User: The target is the Mor transcription activator domain-containing protein from Pseudoalteromonas.

Target sequence: MAELTIDLAVLPHGVRVYVAVLGVQKALKLLQEHQNRMFYIPAEPGPEHEFSKVFGTDLAMRIAQEHGCKSYQVPTAGKVLAQLRNRQIIEAYKAGAHVNQLVEQFGLTRQHITNLVRQAEPDAAAIEDWLGQRGDGHLQQELF

Starting minibinder sequence: SRAARIMKLEIKALNGQASRDELLEFIDLIVEYYLANESESLRQEMKSIMKEPVEENYKKSPDEGALTAVLYKQALQ

This is the structural model for those sequences.
């Protein structure tokens, strides 16, 4: 009763593995205690690795599958909330919501909403324009 | 409607703009809405179980409380 199951498909990418391995309550607790912590994740983190000591070896290995051999930052609650919000905006747009409705409903700028839905409906020309604006060495400036 | 109020509060939570009282109202609403076919005693038990971690985490930061509440809605759906 205190622990609930959740459909993992509805979770943002970065937190999904935490909930899958740890369950909702433990995932929330550990993410809260260690948010923003940076770890270097080797290709095969053993049980002695700092990340494994905090989150467990099973989760460490799953993180390494995607983020191995580089620095990895534990997600914050605010980032996870923003990712969930952005996903809801994209899903509402795909279901037929107009940008004006989304601006009013979510209280974000029109530019922000437009940028999110552009990513969700990749028109090949629009994607190429967006990628061209970023160029080599140009970093994405907006939270997705 | 109840579904509309749930959506409005969820969006406030996702934007980091929900107050403590709004998150507690959100818990009441999602339990009543998604567990409507359960007994009243089960609904009251679930509200108590969910509100405690939401309040505890909100004290640490509003975003932690909001995330806790949003994940409970995901779990009830």
């Amino acid at each position: 009763m205190a622990e609930l199951t959740i459909d993992l498909a509805v979770l943002p990418h970065g937190v999904r593995v935490y909930v899958a391995v740890l369950g909702v309550q433990k995932a929330l607790k550990l993410l809260q205690e260690h948010q923003n912590r940076m770890f270097y994740i080797p290709a095969e983190p053993g049980p002695e690795h700092e990340f494994s000591k905090v989150f467990g070896t099973d989760l460490a290995m799953r993180i390494a599958q995607e983020h191995g051999c580089k620095s990895y930052q534990v997600p914050t609650a605010g980032k996870v909330l923003a990712q969930l919000r952005n996903r809801q905006i994209i899903e509402a747009y795909k279901a037929g919501a107009h940008v004006n409705q989304l601006v009013e409903q979510f209280g974000l700028t029109r530019q922000h909403i437009t940028n999110l839905v552009r990513q969700a409906e990749p028109d090949a020309a629009a994607i190429e324009d967006w990628l061209g604006q970023r160029g080599d060495g140009h970093l994405q400036q907006e939270l997705f | 409607s109840r579904a509309a109020r749930i959506m409005k509060l969820e969006i406030k939570a996702l934007n980091g703009q929900a107050s403590r009282d709004e998150l507690l109202e959100f818990i009441d609403l999602i339990v009543e809405y998604y567990l409507a076919n359960e007994s009243e005693s089960l609904r009251q038990e679930m509200k108590s179980i969910m509100k405690e971690p939401v309040e505890e985490n909100y004290k640490k930061s509003p975003d932690e409380g909001a995330l806790t509440a949003v994940l409970y809605k995901q779990a009830l759906q």

All structures and effects here are computed predictions, not experimental measurements.

What does the binder edit L67→I do?

Model: Predicted binding is weaker. In the starting design, L67 on the binder's helix 4 rests against a hydrophobic patch formed by target L28, A77, V80 and L81. With isoleucine, the binder cannot be placed reliably on the target. The two side chains are the same size, so shape is the likely problem, as isoleucine branches closer to the backbone. The starting design remains the parent, the one on which new edits are made.

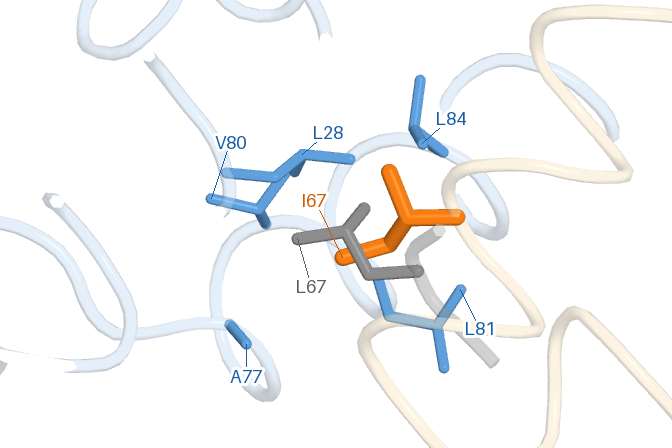
L67→I beside target L28, A77, V80 and L81, with the old side chain gray, the new one orange and target residues blue. Only one of the repeated predictions is pictured each time, with dashes for its possible hydrogen bonds; the discussion ignores those that don't recur across predictions.

User: What about M7→K/I49→K?

Model: The predicted effect is large and positive. On binder helix 1, M7 only grazes target Q105, whereas K7 donates a hydrogen bond to target Q88. On helix 3, I49 lies against target M1, while K49 meets target F144, plausibly laying its long hydrocarbon stem along the ring.

Elsewhere, binder M46 gains target F144 and binder Y72 gains target L143 and F144, although binder L67 and Q74 lose target L28 and I6, respectively. The new hydrogen bond and the hold on the target's C-terminus may both help, but neither edit is tested alone. This mutant becomes the parent.

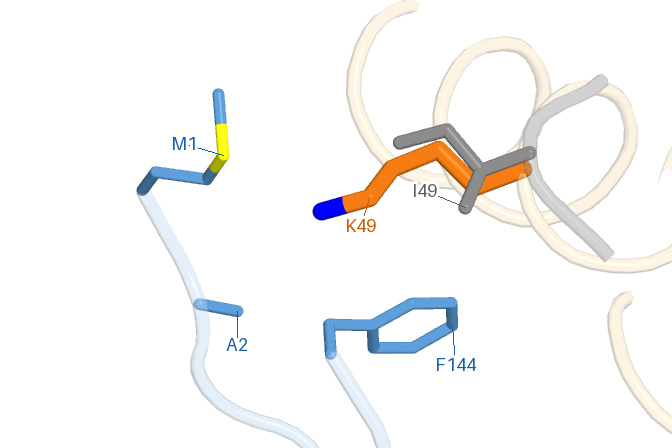
I49→K with target M1, A2 and F144.

User: How does E64→M fare?

Model: Predicted binding is stronger. E64 on binder helix 4 touches target Q32 and A77, and methionine keeps both while also reaching target L28. Binder L67 regains its own contact with that leucine, while binder K60 loses a hydrogen bond to target Q32. A flexible nonpolar side chain probably suits the rim of this hydrophobic patch better than a carboxylate does. The edit is carried forward, so the parent now has K7, K49 and M64.

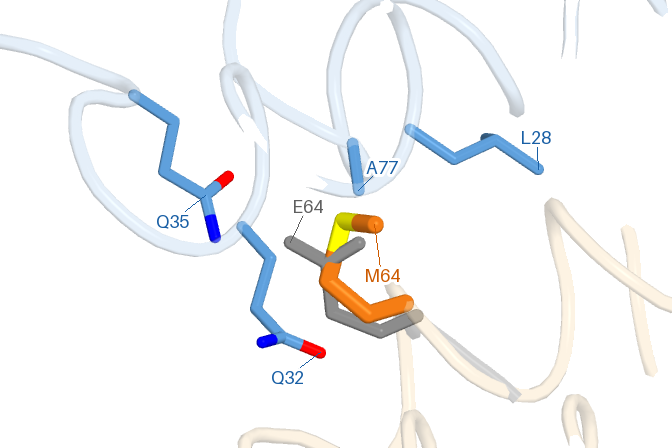
E64→M with target L28, Q32, Q35 and A77.

User: What happens with L67→G?

Model: Predicted binding is much weaker. Glycine removes the side chain that fits among target L28, A77, V80 and L81, and no dependable binding arrangement emerges. It probably leaves a gap in the interface, and its flexible backbone may also loosen helix 4. The parent keeps L67.

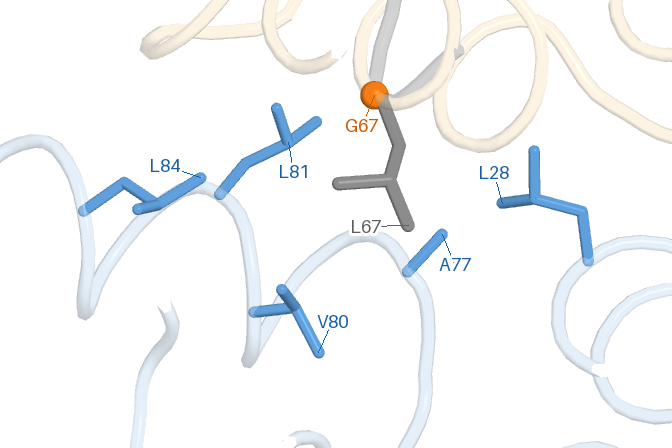
L67→G laid onto the parent's pose, with target L28, A77, V80 and L81.

User: And K7→Y/L42→R?

Model: The predicted effect is negative. Binder Y7 gives up the lysine's hydrogen bond to target Q88 and instead lies against target Q105 and hydrogen-bonds to it. On helix 3, R42 touches target M1 as L42 does, but nearby binder M46 loses target L4. The change of polar partner or the new charge beside a nonpolar contact could be responsible, and the pair does not separate them. Neither edit is kept.

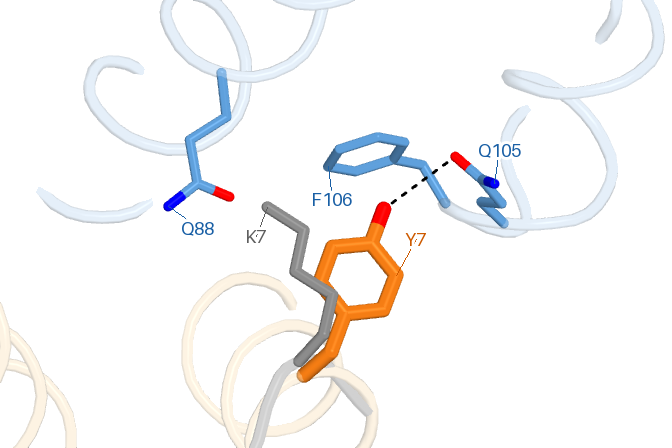
K7→Y with target Q88, Q105 and F106.

User: What comes of L14→K/E56→K?

Model: This mutant has much weaker predicted binding, and its position on the target is uncertain. In the parent, L14 on helix 1 nestles against target L81, L84 and R85, while E56 on helix 3 has no lasting target contact. Lysine at 14 would put a positive charge next to leucines and an arginine, which makes it the likelier cause, though E56→K may contribute. The parent is unchanged.

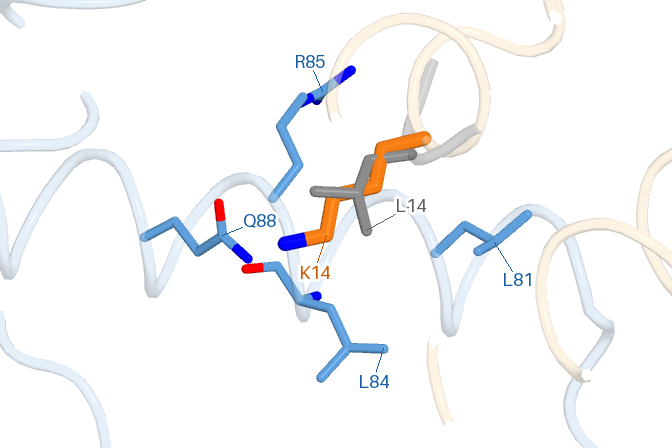
L14→K laid onto the parent's pose, with target L81, L84, R85 and Q88.

User: What does E38→V/L76→S do?

Model: The predicted effect is strongly negative, with no trustworthy model of the complex. Binder L76, at the end of helix 4, normally meets target L4, and a small polar serine would poorly replace that leucine pairing. Binder E38 sits in a loop without a steady target partner, but valine could alter how the loop folds. Either edit could matter, and both are dropped.

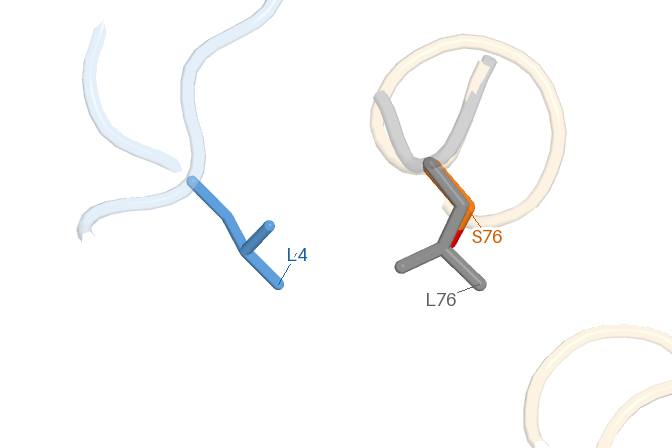
L76→S laid onto the parent's pose, with target L4.

User: How about L67→V/L71→Y?

Model: Predicted binding is far weaker. These leucines lie one turn apart on binder helix 4, with L67 in the patch around target V80 and L71 against target I6 and L28. Valine is shorter and branches early, while tyrosine adds a bulky ring and a hydroxyl. Together they may spoil a close nonpolar fit, although the mutant's placement is too uncertain to show how. Both leucines stay.

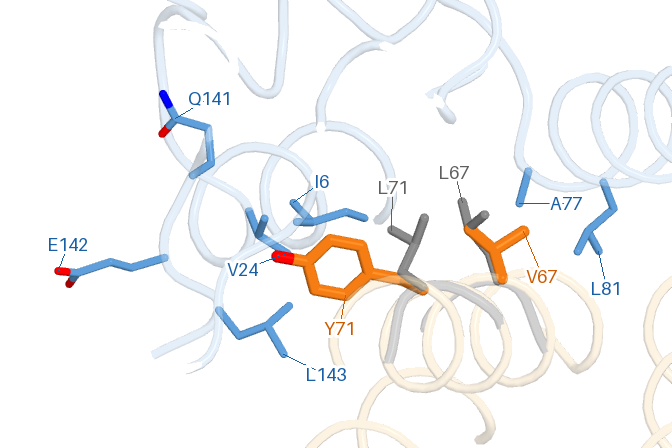
L67→V/L71→Y laid onto the parent's pose, with target I6, V24, A77, L81 and L143.

User: What is the result of I11→G/L67→M?

Model: It has a large negative predicted effect, and the binder finds no clear seat on the target. In the parent, I11 on helix 1 leans on target Q105 and F106. Glycine would erase that packing and could destabilize the helix, while methionine reshapes the side chain facing target L28, A77, V80 and L81. This mutant alone cannot apportion the loss, and it is not carried forward.

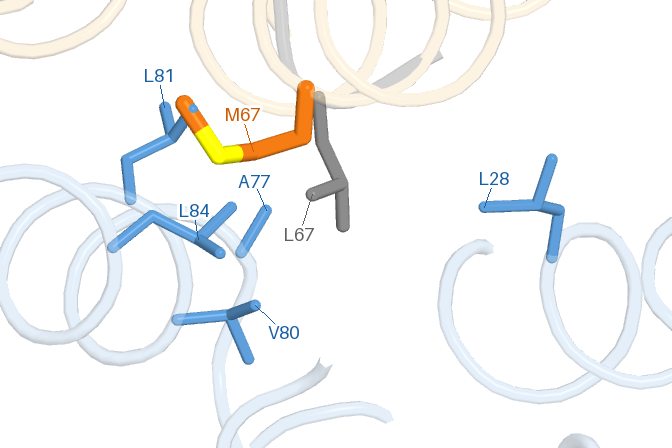
L67→M laid onto the parent's pose, with target L28, A77, V80 and L81.

User: And L67→M by itself?

Model: Predicted binding is again much weaker, with no reliable placement. Methionine at 67 is therefore enough to cause a large loss, which leaves the cost of I11→G unknown. It is hydrophobic, but longer and more flexible than leucine, so the patch around target V80 seems to select for shape as well as nonpolar character. The parent stands.

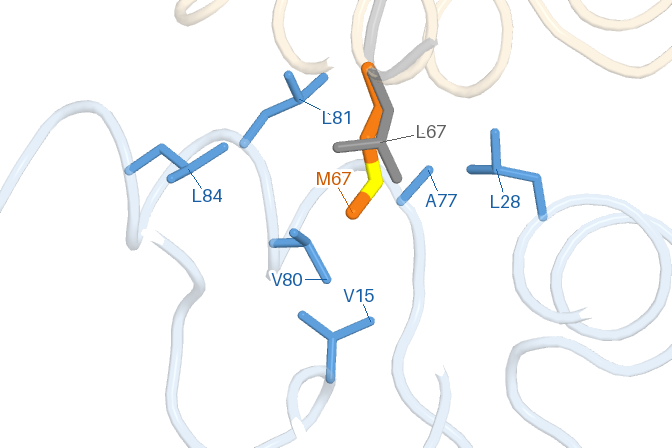
L67→M laid onto the parent's pose, with target V15, L28, A77, V80 and L81.

User: What does D63→E change?

Model: The predicted effect is about neutral. At this position on binder helix 4, aspartate and glutamate both sit against target A77, G78 and L81. The extra methylene preserves the charge and brings no new partner, which suggests there is room for it but little to gain. The parent retains D63.

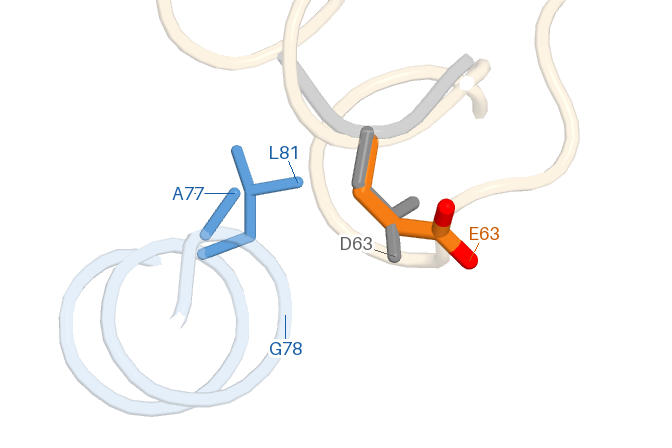
D63→E with target A77, G78 and L81.

User: How does M46→I turn out?

Model: Predicted binding is much weaker. M46 on binder helix 3 contacts both L4 near the target's N-terminus and F144 at its C-terminus. With isoleucine, the complex is no longer modelled with confidence. A shorter, stiffer side chain may be unable to bridge the two ends of the target as methionine does. M46 stays.

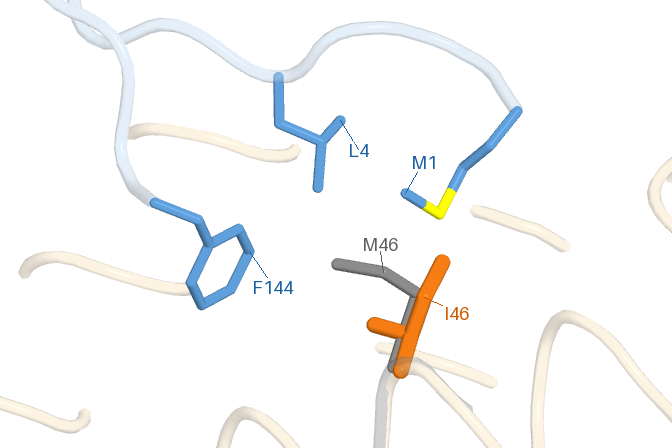
M46→I laid onto the parent's pose, with target M1, L4 and F144.

User: What about L42→F?

Model: The predicted effect is strongly negative. Binder L42 touches target M1 in the parent, whereas the mutant has no well-defined position on the target. Phenylalanine is also nonpolar, so its larger, rigid ring may be the difficulty, crowding either the target's N-terminus or the binder's own helices. The edit is dropped.

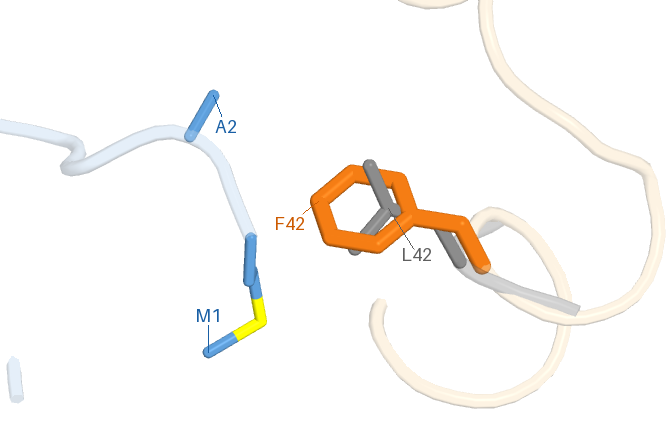
L42→F laid onto the parent's pose, with target M1 and A2.

User: What happens with K49→Y?

Model: Predicted binding becomes far weaker. Binder K49 lies against target F144, but tyrosine forms no lasting contact with that ring or any other target residue. The binder shifts, losing the hydrogen bond from its K7 to target Q88 and the contact from its M46 to target L4. The cost thus appears to spread across the interface, and the parent keeps K49.

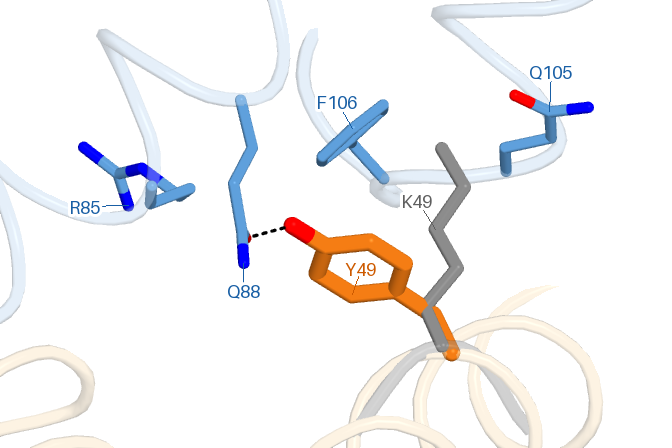
K49→Y with the parent laid onto the mutant's pose, showing target R85, Q88, Q105 and F106.

User: And E38→I?

Model: The predicted effect is large and negative. The binder's loop glutamate has no steady partner on the target, whereas isoleucine reaches target L143 and the binder sits differently. The new hydrophobic contact may come at the expense of the overall fit. This also cautions against blaming L76→S alone in the earlier mutant with valine at 38. E38 is retained.

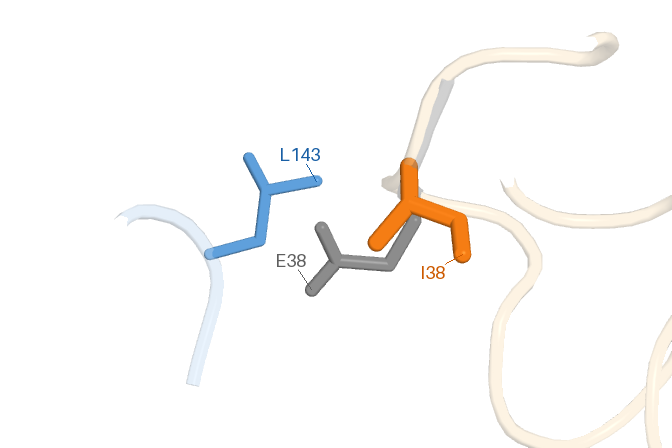
E38→I with the parent laid onto the mutant's pose, showing target L143.

User: What does D63→H/V70→A do?

Model: It makes predicted binding much weaker and leaves the binder's placement unresolved. Both positions are on helix 4, where D63 meets target A77, G78 and L81, and V70 only brushes target L81 and L84. Histidine replaces the acid with a ring that may fit poorly where glutamate is tolerated, and alanine removes nonpolar bulk that may support neighboring side chains. Their shares are unknown, and neither is kept.

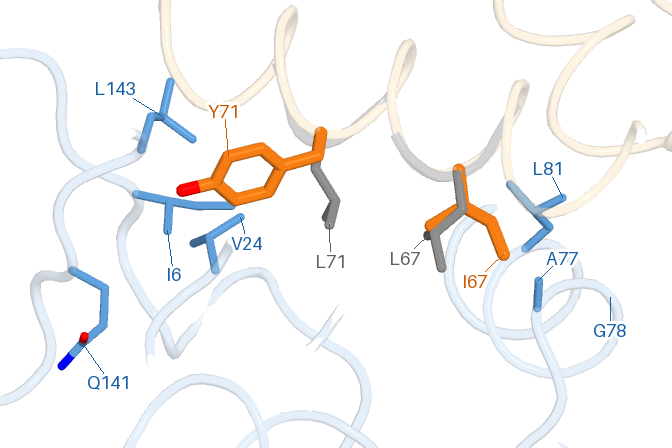
D63→H laid onto the parent's pose, with target A77, G78 and L81.

User: Please take that in sequence, with L67→I/L71→Y first. How does that mutant fare?

Model: Its predicted binding is far weaker than the parent's, with no convincing bound arrangement. It replaces both helix 4 leucines that meet target L28, one also touching target V80 and the other target I6. Isoleucine at 67 is already unfavorable in the starting design. Tyrosine may add crowding, but it is never tested alone, so its own cost is uncertain. The parent is unchanged.

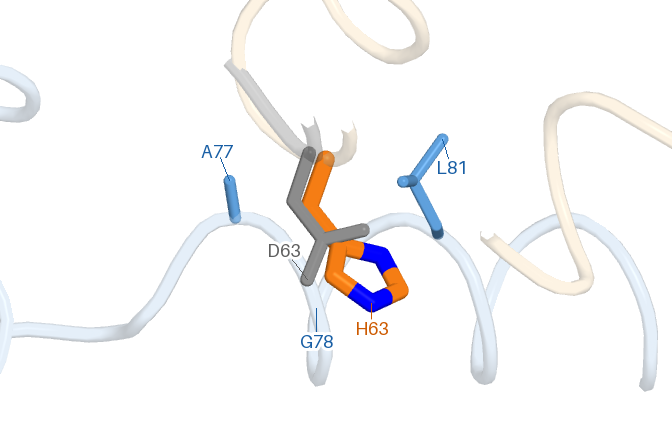
Close-up of the edited helix 4 site, with target A77, G78 and L81.

User: How about E45→Y?

Model: The predicted effect is strongly negative. E45 on binder helix 3 makes no persistent contact with the target, yet the tyrosine mutant cannot be positioned with confidence. The contacts do not explain this result. E45 stays.

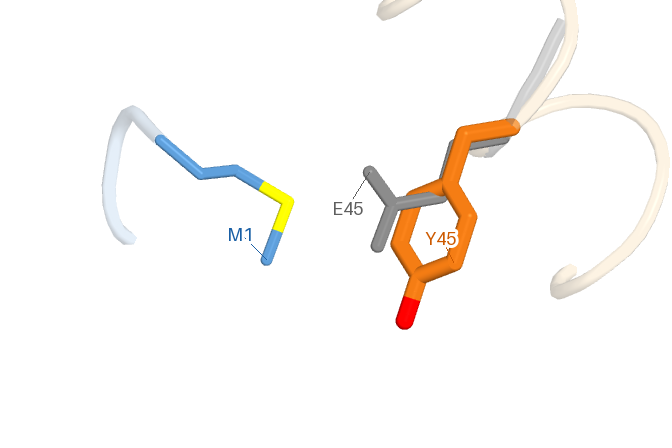
E45→Y laid onto the parent's pose, with target M1.

User: What comes of E10→Q/A75→V?

Model: Predicted binding is much weaker, and the complex is poorly defined. In the parent, E10 on helix 1 hydrogen-bonds to target Q88, and A75 on helix 4 tucks against target I6 and L143. Glutamine can still form hydrogen bonds but lacks the charge, while valine may be too bulky for the alanine's space. Either could account for the loss, and neither is adopted.

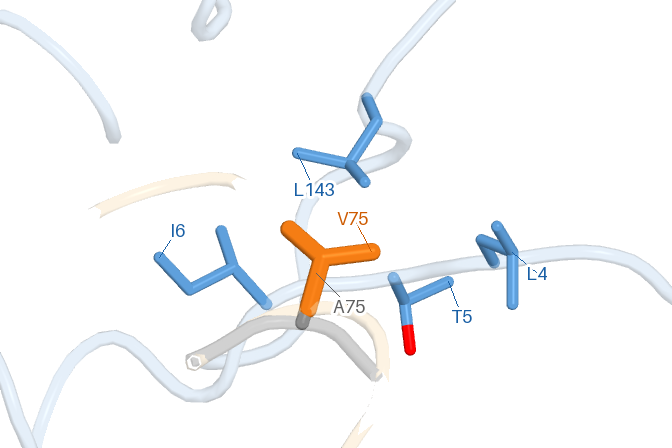
A75→V laid onto the parent's pose, with target L4, T5, I6 and L143.

User: Which design is best overall?

Model: The one carrying M7→K/I49→K/E64→M. Its predicted binding is much stronger than the starting design's, and its interface is modelled with confidence.

Final sequence: SRAARIKKLEIKALNGQASRDELLEFIDLIVEYYLANESESLRQEMKSKMKEPVEENYKKSPDMGALTAVLYKQALQ

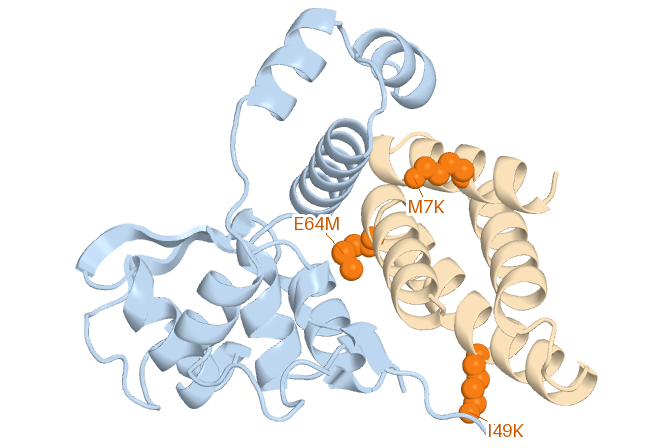
The whole final complex, with the target pale blue, the binder pale orange and the side chains that differ from the start as orange spheres.

User: What does this target want from a binder?

Model: The predictions favor a closely fitted nonpolar face on binder helix 4. Leucine at 67 suits target L28, A77, V80 and L81 better than isoleucine, methionine or glycine, and methionine at 64 extends that face. L71, A75 and L76 continue it, though they are changed only in pairs. Position 63 accepts either acidic residue.

On helix 1, the favored design offers hydrogen bonds from K7 and E10 to target Q88, and from N15 to target R85 and the F106 backbone, with nonpolar I11 and L14 alongside. At the target's termini, the predictions favor binder L42 against M1, and flexible binder M46 and K49, joined by M50 and Y72, around F144.

They disfavor aromatic replacements at binder positions 42, 45 and 49 and isoleucine at 38 or 46. Even E38 and E45, which have no steady target contact, are predicted to be better left as glutamates than given the hydrophobic or aromatic side chains tried.